# Mutations in a minibinder directed at a bacterial four-helix bundle

A phenylalanine lies at the centre of this site, one helical turn from a tryptophan. Isoleucine, valine and tyrosine extend the hydrophobic patch, and charged residues border it. The target is a bacterial four-helix bundle protein, and its partner is an 86-residue minibinder.

Target sequence: MRYENLEVWQRSFRLSIKIYKTFEQLKDFGLKDQMCRASVSVPSNIAEGFERESDKEKARFLVIAKGSLGELKTQLMIATELAYISKEDSLLIINECELIGKMLGSLIRTLKSCS

Starting binder: EKYKYFDFSEESRELVKKGVKKLVAKEKELGRKLSKEEMKEFLKKELGISEEDFDKYYLAMKIWLKMLEMFAKSPVGILNLSKILP

Predicted starting complex, target first:
Amino acid sequence: MRYENLEVWQRSFRLSIKIYKTFEQLKDFGLKDQMCRASVSVPSNIAEGFERESDKEKARFLVIAKGSLGELKTQLMIATELAYISKEDSLLIINECELIGKMLGSLIRTLKSCS
Amino acid sequence: EKYKYFDFSEESRELVKKGVKKLVAKEKELGRKLSKEEMKEFLKKELGISEEDFDKYYLAMKIWLKMLEMFAKSPVGILNLSKILP
């Protein structure tokens, strides 16, 4: 419940919706499933981390969430090279991934310095 | 464009969570997943969600359910579904 008010979580949730909608008609089911899974992993791990009481555990889950963004960005680059998405649309989504990654990085640094 | 603006109002979030809870119970009872057309009737009947708002709530519920499924399978940090559902 508390994590639902975090901007970083809300952005990652909307990112997941965007991925599902963007690739709804894609017939490359393997890549589609990978992108969808990576996208949902971000808000999932943010939520998991904030259900933990220790800052060390919170940081650990946020690091996992950040890794999922890297995975998703790579998959978007592949989708772009295969012409599954326009370069313009892909860059908009990748920029959002990067913004969320920066927000996670800042939170991770804060959590590690507080213990 | 429209997915960029899911408003996360308390009302919208509570409807999504209530919808997911009712959907999980229904699919468990049936032993199968609802089709998209069955989902339209389900959301209208159970939550009063109009056809106009269907896509907004359907996608949000789909993502929320996928998050719950990932939590249930997490080897390290398993969240109780009751903590995420109202």

Every structure here is predicted, and each verdict on binding is computed from those models rather than measured.

In the starting design, the binder's third helix lays L59, A60, I63, W64 and M67 across the patch around target F13. Binder F8 reaches the patch from a loop, while R13 and K17 of the binder's first helix form salt bridges with target E4. Each variant is built on the running best and compared with it. Mutations always refer to binder residues.

## 1. M67->E

M67->E comes out far behind in the prediction. In the third helix, the methionine rests against target W9, F13, V40, P43 and S44, whereas the glutamate variant cannot be placed reliably. Burying a carboxylate in such nonpolar surroundings probably costs hydration that nothing repays. The starting design is kept.

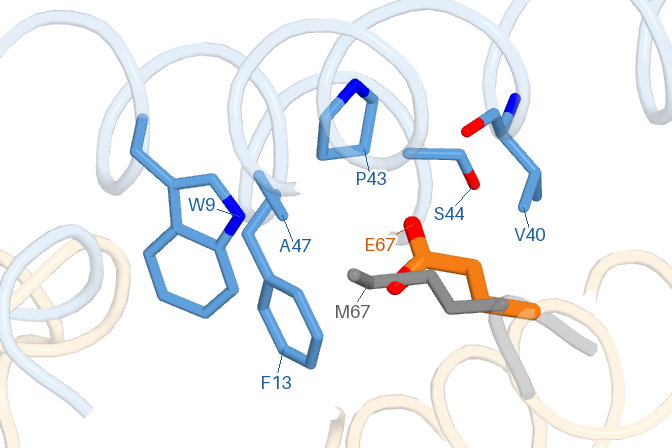
M67->E, laid onto the earlier pose near target W9, F13, V40 and P43, with the old side chain gray, the new one orange and target residues blue. The close-ups each come from a single predicted structure, whose polar contacts are dashed; some don't hold up in repeat predictions, and the text doesn't count them.

## 2. F8->Y/K66->Y/M67->L

The calculation strongly disfavors F8->Y/K66->Y/M67->L. Beforehand, F8 covers target W9, Q10, F13 and R14, K66 leans on target V40, and M67 occupies the patch. Afterwards, no dependable pose emerges. Leucine stays hydrophobic but is branched and shorter than methionine, so shape may matter, although either new tyrosine could equally be responsible.

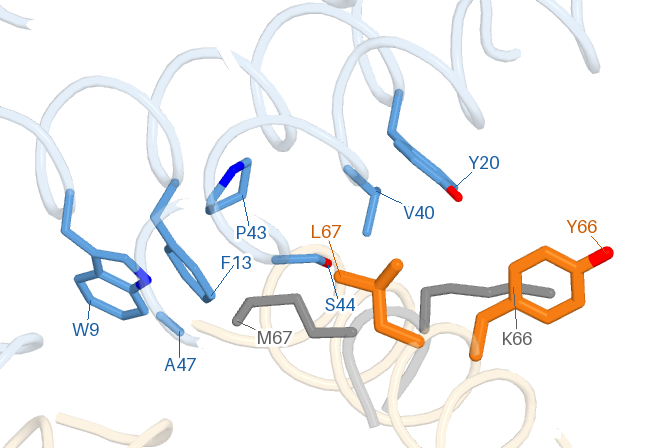
M67->L and K66->Y, overlaid on the earlier pose near target W9, F13, Y20 and V40.

## 3. F71->K

F71->K is computed to be highly favorable and becomes the running best. The phenylalanine, late in the third helix, lies against target S44, A47 and E48, while the lysine only grazes target E48 and E51. Elsewhere, binder Y3 gains a hydrogen bond to target K18, and binder W64 loses contact with target F13. A positive charge plausibly suits this acidic edge better than an aromatic ring, even without a firm salt bridge.

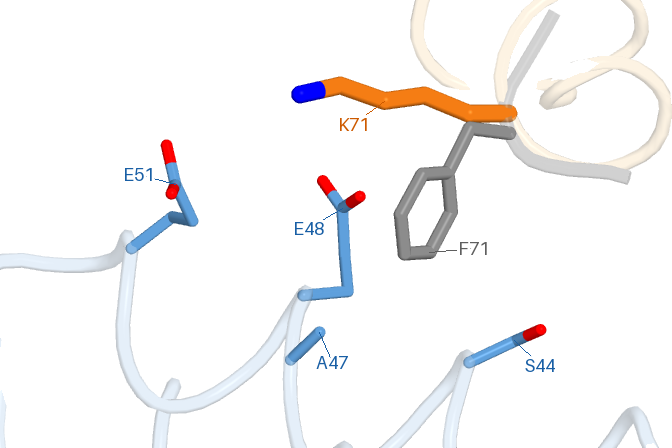
F71->K beside target S44, A47, E48 and E51.

## 4. K4->R/K66->N/M70->L

K4->R/K66->N/M70->L falls far behind in the prediction. The loop residue K4 only brushes target R14, but K66 and M70 both rest on target V40, with M70 also reaching target S41. The variant's placement is too uncertain to assign contacts. Shortening both helix side chains may uncover the valine, but no single mutation can be blamed.

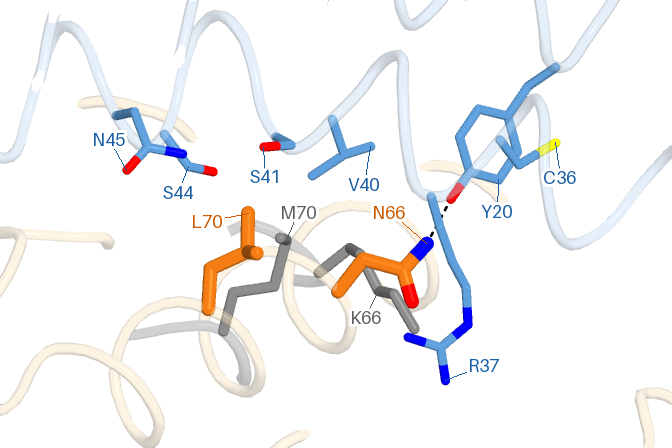
M70->L and K66->N near target R37, V40 and S41.

## 5. F6->Y

The calculation favors F6->Y, which is carried forward. This loop position keeps its backbone hydrogen bond to target R14, and the ring now also meets target F13. Binder W64 gains contact with target Y3 and F13, and binder M67 with target V40. The binder loses its hydrogen bond from Y3 to target K18 and its salt bridges from R13 to target E4 and K36 to target E24. Closer hydrophobic packing seems to outweigh these polar losses.

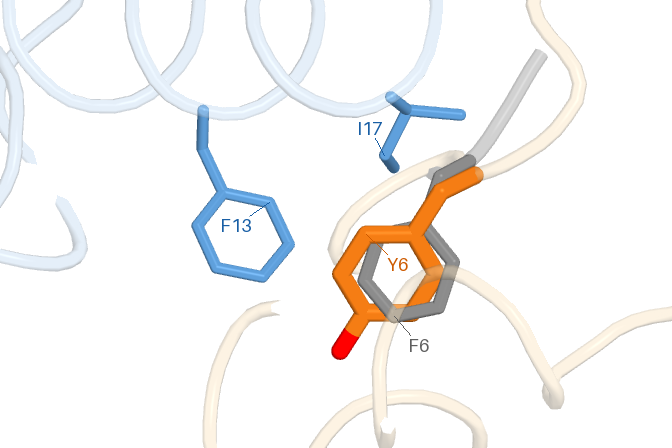
F6->Y next to target F13 and I17.

## 6. N80->Y

N80->Y is computed to be strongly unfavorable. Neither side chain holds a steady contact with the target from this loop near the C-terminus. Binder M67 trades target V40 for W9, and binder K36 regains its salt bridge to target E24. These shifts do not explain so large a drop.

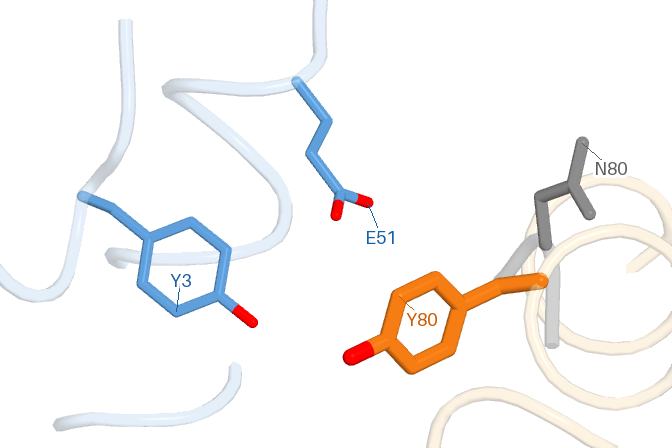
N80->Y near target Y3 and E51, with the old binder laid onto the new pose.

## 7. I78->A

I78->A comes out behind in the prediction. The loop isoleucine skims target E48, and alanine makes no lasting contact. Binder R13 gains a hydrogen bond to the backbone of target E4, while binder K36 and M67 gain target E24 and W9, respectively. The contacts offer no clear reason for the setback.

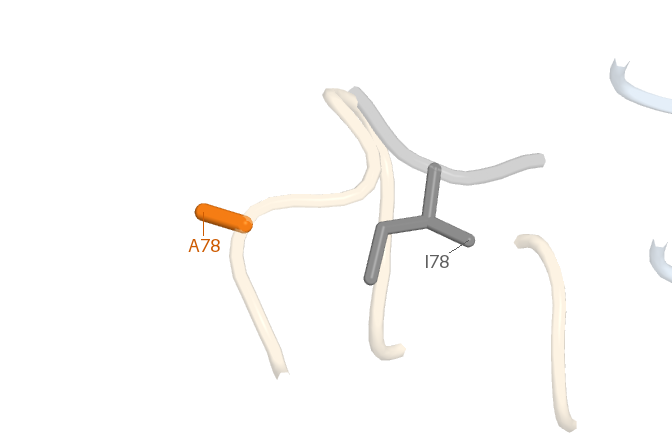
I78->A, with the old binder laid onto the new pose and no target residue close enough to draw.

## 8. K4->Y/L65->M/N80->Y

K4->Y/L65->M/N80->Y is level with the running best in the prediction and is not adopted. Position 4 exchanges a glancing contact with target R14 for packing against target K21. Position 65, in the third helix, has no steady target contact either way, and Y80 just reaches target Y3. Binder K17 loses its salt bridge to target E4. Since N80->Y alone is strongly disfavored, its effect appears to depend on the accompanying mutations.

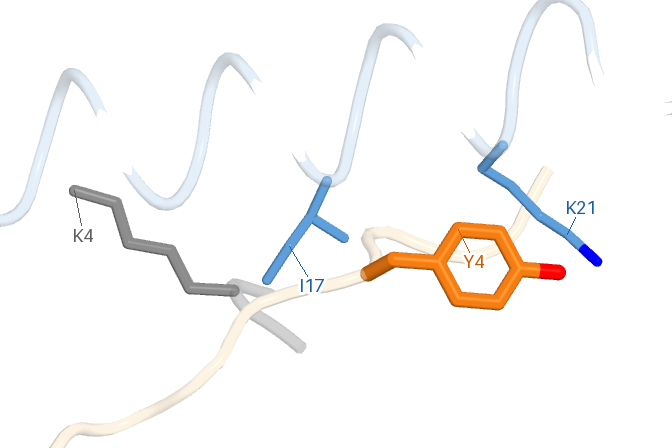
K4->Y near target I17 and K21, with the old binder laid onto the new pose.

## 9. M70->Q

M70->Q is disfavored by the calculation. Glutamine keeps the methionine's contact with target V40 but loses S41, and binder I63 also leaves the valine. New contacts from binder Y5, K36 and M67 to target R14, E24 and W9, respectively, do not compensate. A polar amide is probably a poorer cover for this valine than a flexible thioether.

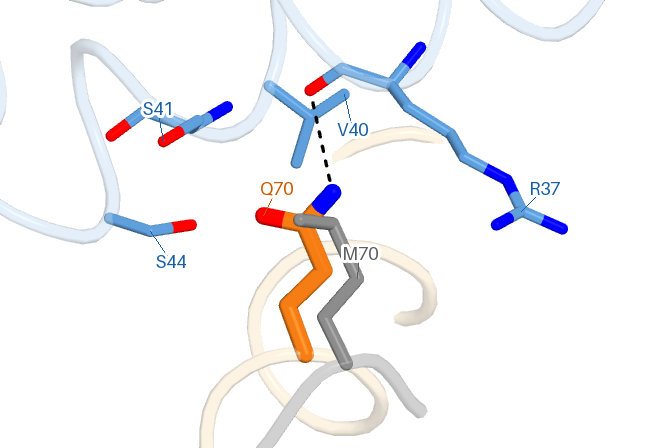
M70->Q among target R37, V40, S41 and S44.

## 10. K62->Q

K62->Q is computed to be unfavorable. The lysine extends from the third helix to lie against target Y20, a contact that glutamine does not sustain. Salt bridges appear from binder K36 to target E24 and binder D55 to target K21, without rescuing the variant. Lysine's long aliphatic stem, and perhaps its charge, likely suit the aromatic ring.

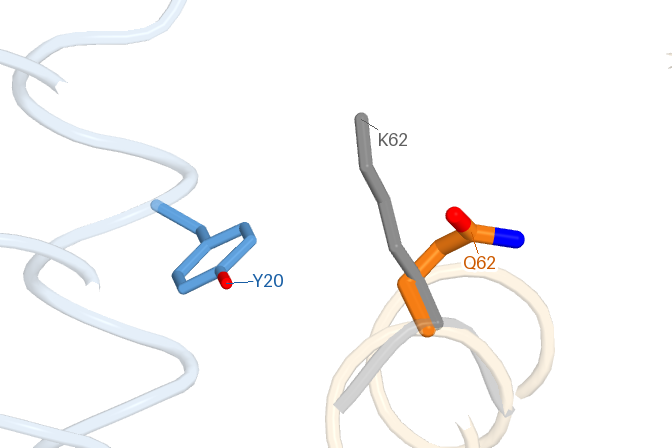
K62->Q beside target Y20.

## 11. R13->W/I63->L/I78->M

The prediction puts R13->W/I63->L/I78->M far behind. In the running best, R13 hydrogen-bonds to target N5, I63 sits among target F13, S16, Y20 and V40, and I78 brushes target E48. The variant yields no trustworthy binding geometry. Losing the arginine's hydrogen bond or altering the branching at central position 63 could each matter, but the mutations are not separated.

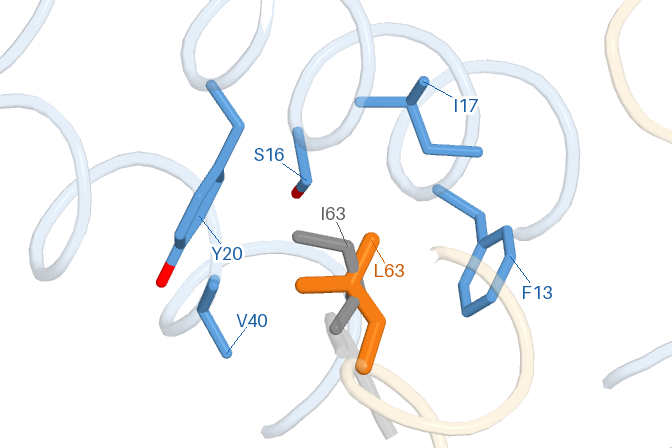
I63->L amid target F13, S16, I17, Y20 and V40.

## 12. K83->N

K83->N leaves the prediction essentially unchanged and is not retained. The loop lysine only lightly touches target M1, Y3 and E51, and asparagine has no steady partner. Such marginal side-chain contacts seem dispensable.

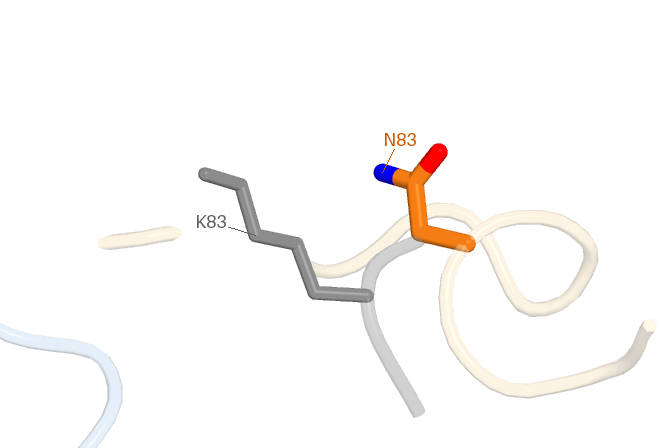
K83->N, with the old binder laid onto the new pose and no target residue within drawing range.

## 13. K4->Y/K17->Y/I78->A

K4->Y/K17->Y/I78->A comes out ahead in the prediction and becomes the running best. Y17 replaces the lysine's salt bridge to target E4 with a hydrogen bond. Positions 4 and 78 give up their faint contacts with target R14 and E48. Meanwhile, binder Y5 packs against and hydrogen-bonds to target R14, and binder K71 settles against target E48.

The gain may come from these readjustments or from the new hydrogen bond. I78->A is disfavored alone and K4->Y belongs to an earlier neutral combination, but K17->Y is never isolated, so the credit stays with the group.

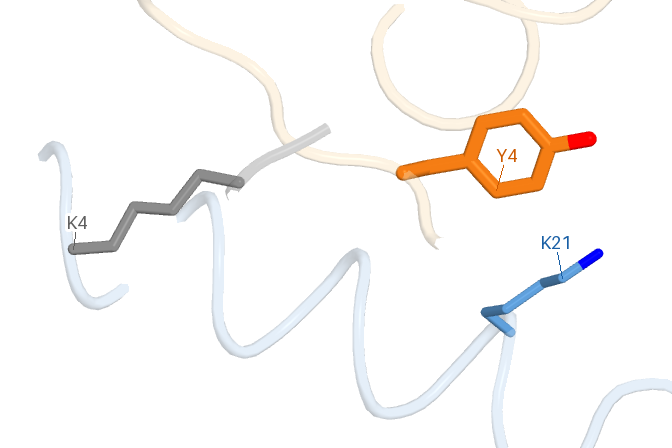
K4->Y near target K21, with the old binder laid onto the new pose.

## 14. V76->F

The calculation neither favors nor disfavors V76->F, and the running best stands. The loop valine grazes target E48 and R52, while phenylalanine finds no stable contact. The added bulk apparently goes unused.

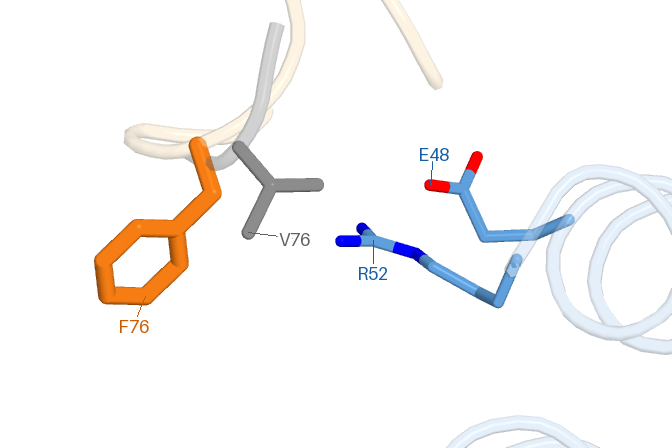
V76->F near target E48 and R52.

## 15. V76->Q

V76->Q is computed to be about neutral and is set aside. Glutamine retains only the light touch on target R52, and binder K71 no longer packs against target E48. With aromatic and polar replacements both tolerated, position 76 appears peripheral.

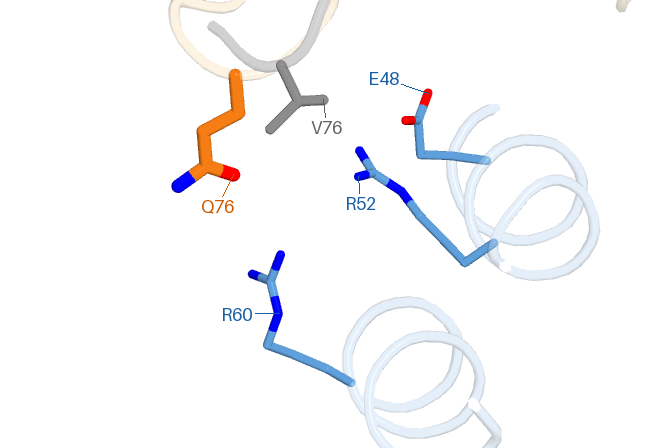
V76->Q near target E48, R52 and R60.

## 16. Y5->E

Y5->E roughly ties with the running best in the prediction and is not kept. Glutamate preserves this loop position's packing against target R14 but loses the hydrogen bond, and binder K71 loses its packing against target E48. Charge attraction to the arginine may offset these losses, although no salt bridge appears.

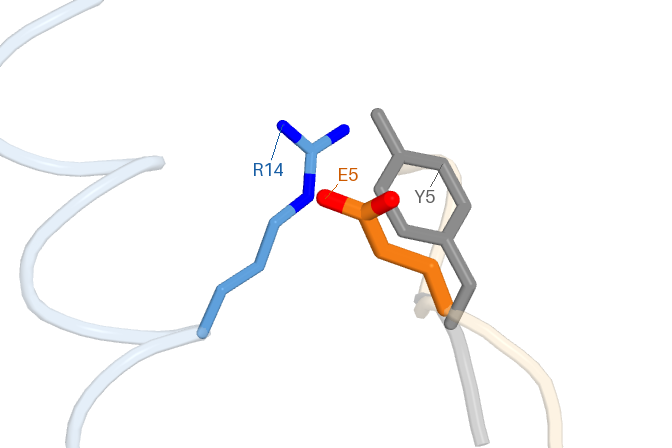
Y5->E beside target R14.

## The final design and what the target favors

The best design overall is variant 13, which carries K4->Y/F6->Y/K17->Y/F71->K/I78->A. It is far ahead of the starting design in the prediction, and its interface is modelled with confidence.

Final binder: EKYYYYDFSEESRELVYKGVKKLVAKEKELGRKLSKEEMKEFLKKELGISEEDFDKYYLAMKIWLKMLEMKAKSPVGALNLSKILP

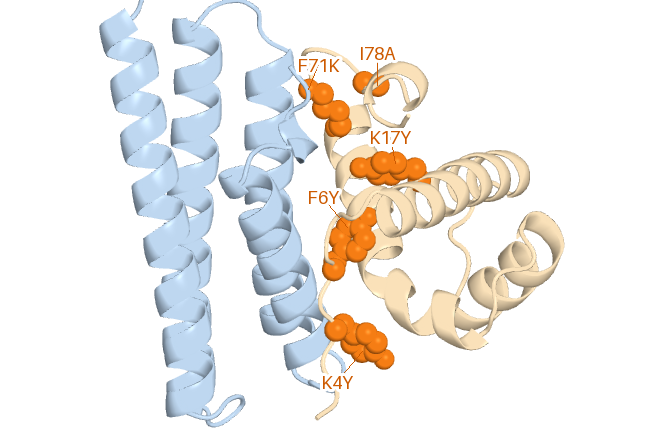
The final complex, with the target pale blue, the binder pale orange and side chains that differ from the start as orange spheres.

The predictions favor hydrophobic cover over target W9, F13, I17 and V40. The binder's third helix supplies it through L59, A60, I63, W64, M67 and M70, joined by aromatic loop residues at positions 6 and 8. Tyrosine is preferred to phenylalanine at 6, and methionine to glutamate at 67 and to glutamine at 70.

At the rim, the calculation favors lysine at binder position 62, against target Y20, and at 71, which forms a salt bridge with target E48 in the final model. Binder R13 and Y17 hydrogen-bond to target N5 and E4, and the backbone at binder positions 83 and 84 bonds to target R2. The side chains at 5, 76 and 83 tolerate the replacements tried.

The predictions argue against a negative charge in the central patch, a phenylalanine facing the acidic edge, and shortening the lysine beside target Y20. Leucine at binder position 63, 67 or 70 calls for caution, although each appears only within a disfavored combination. Positions 78 and 80 make little contact yet give results that vary with the accompanying mutations, so changes there are best judged in context.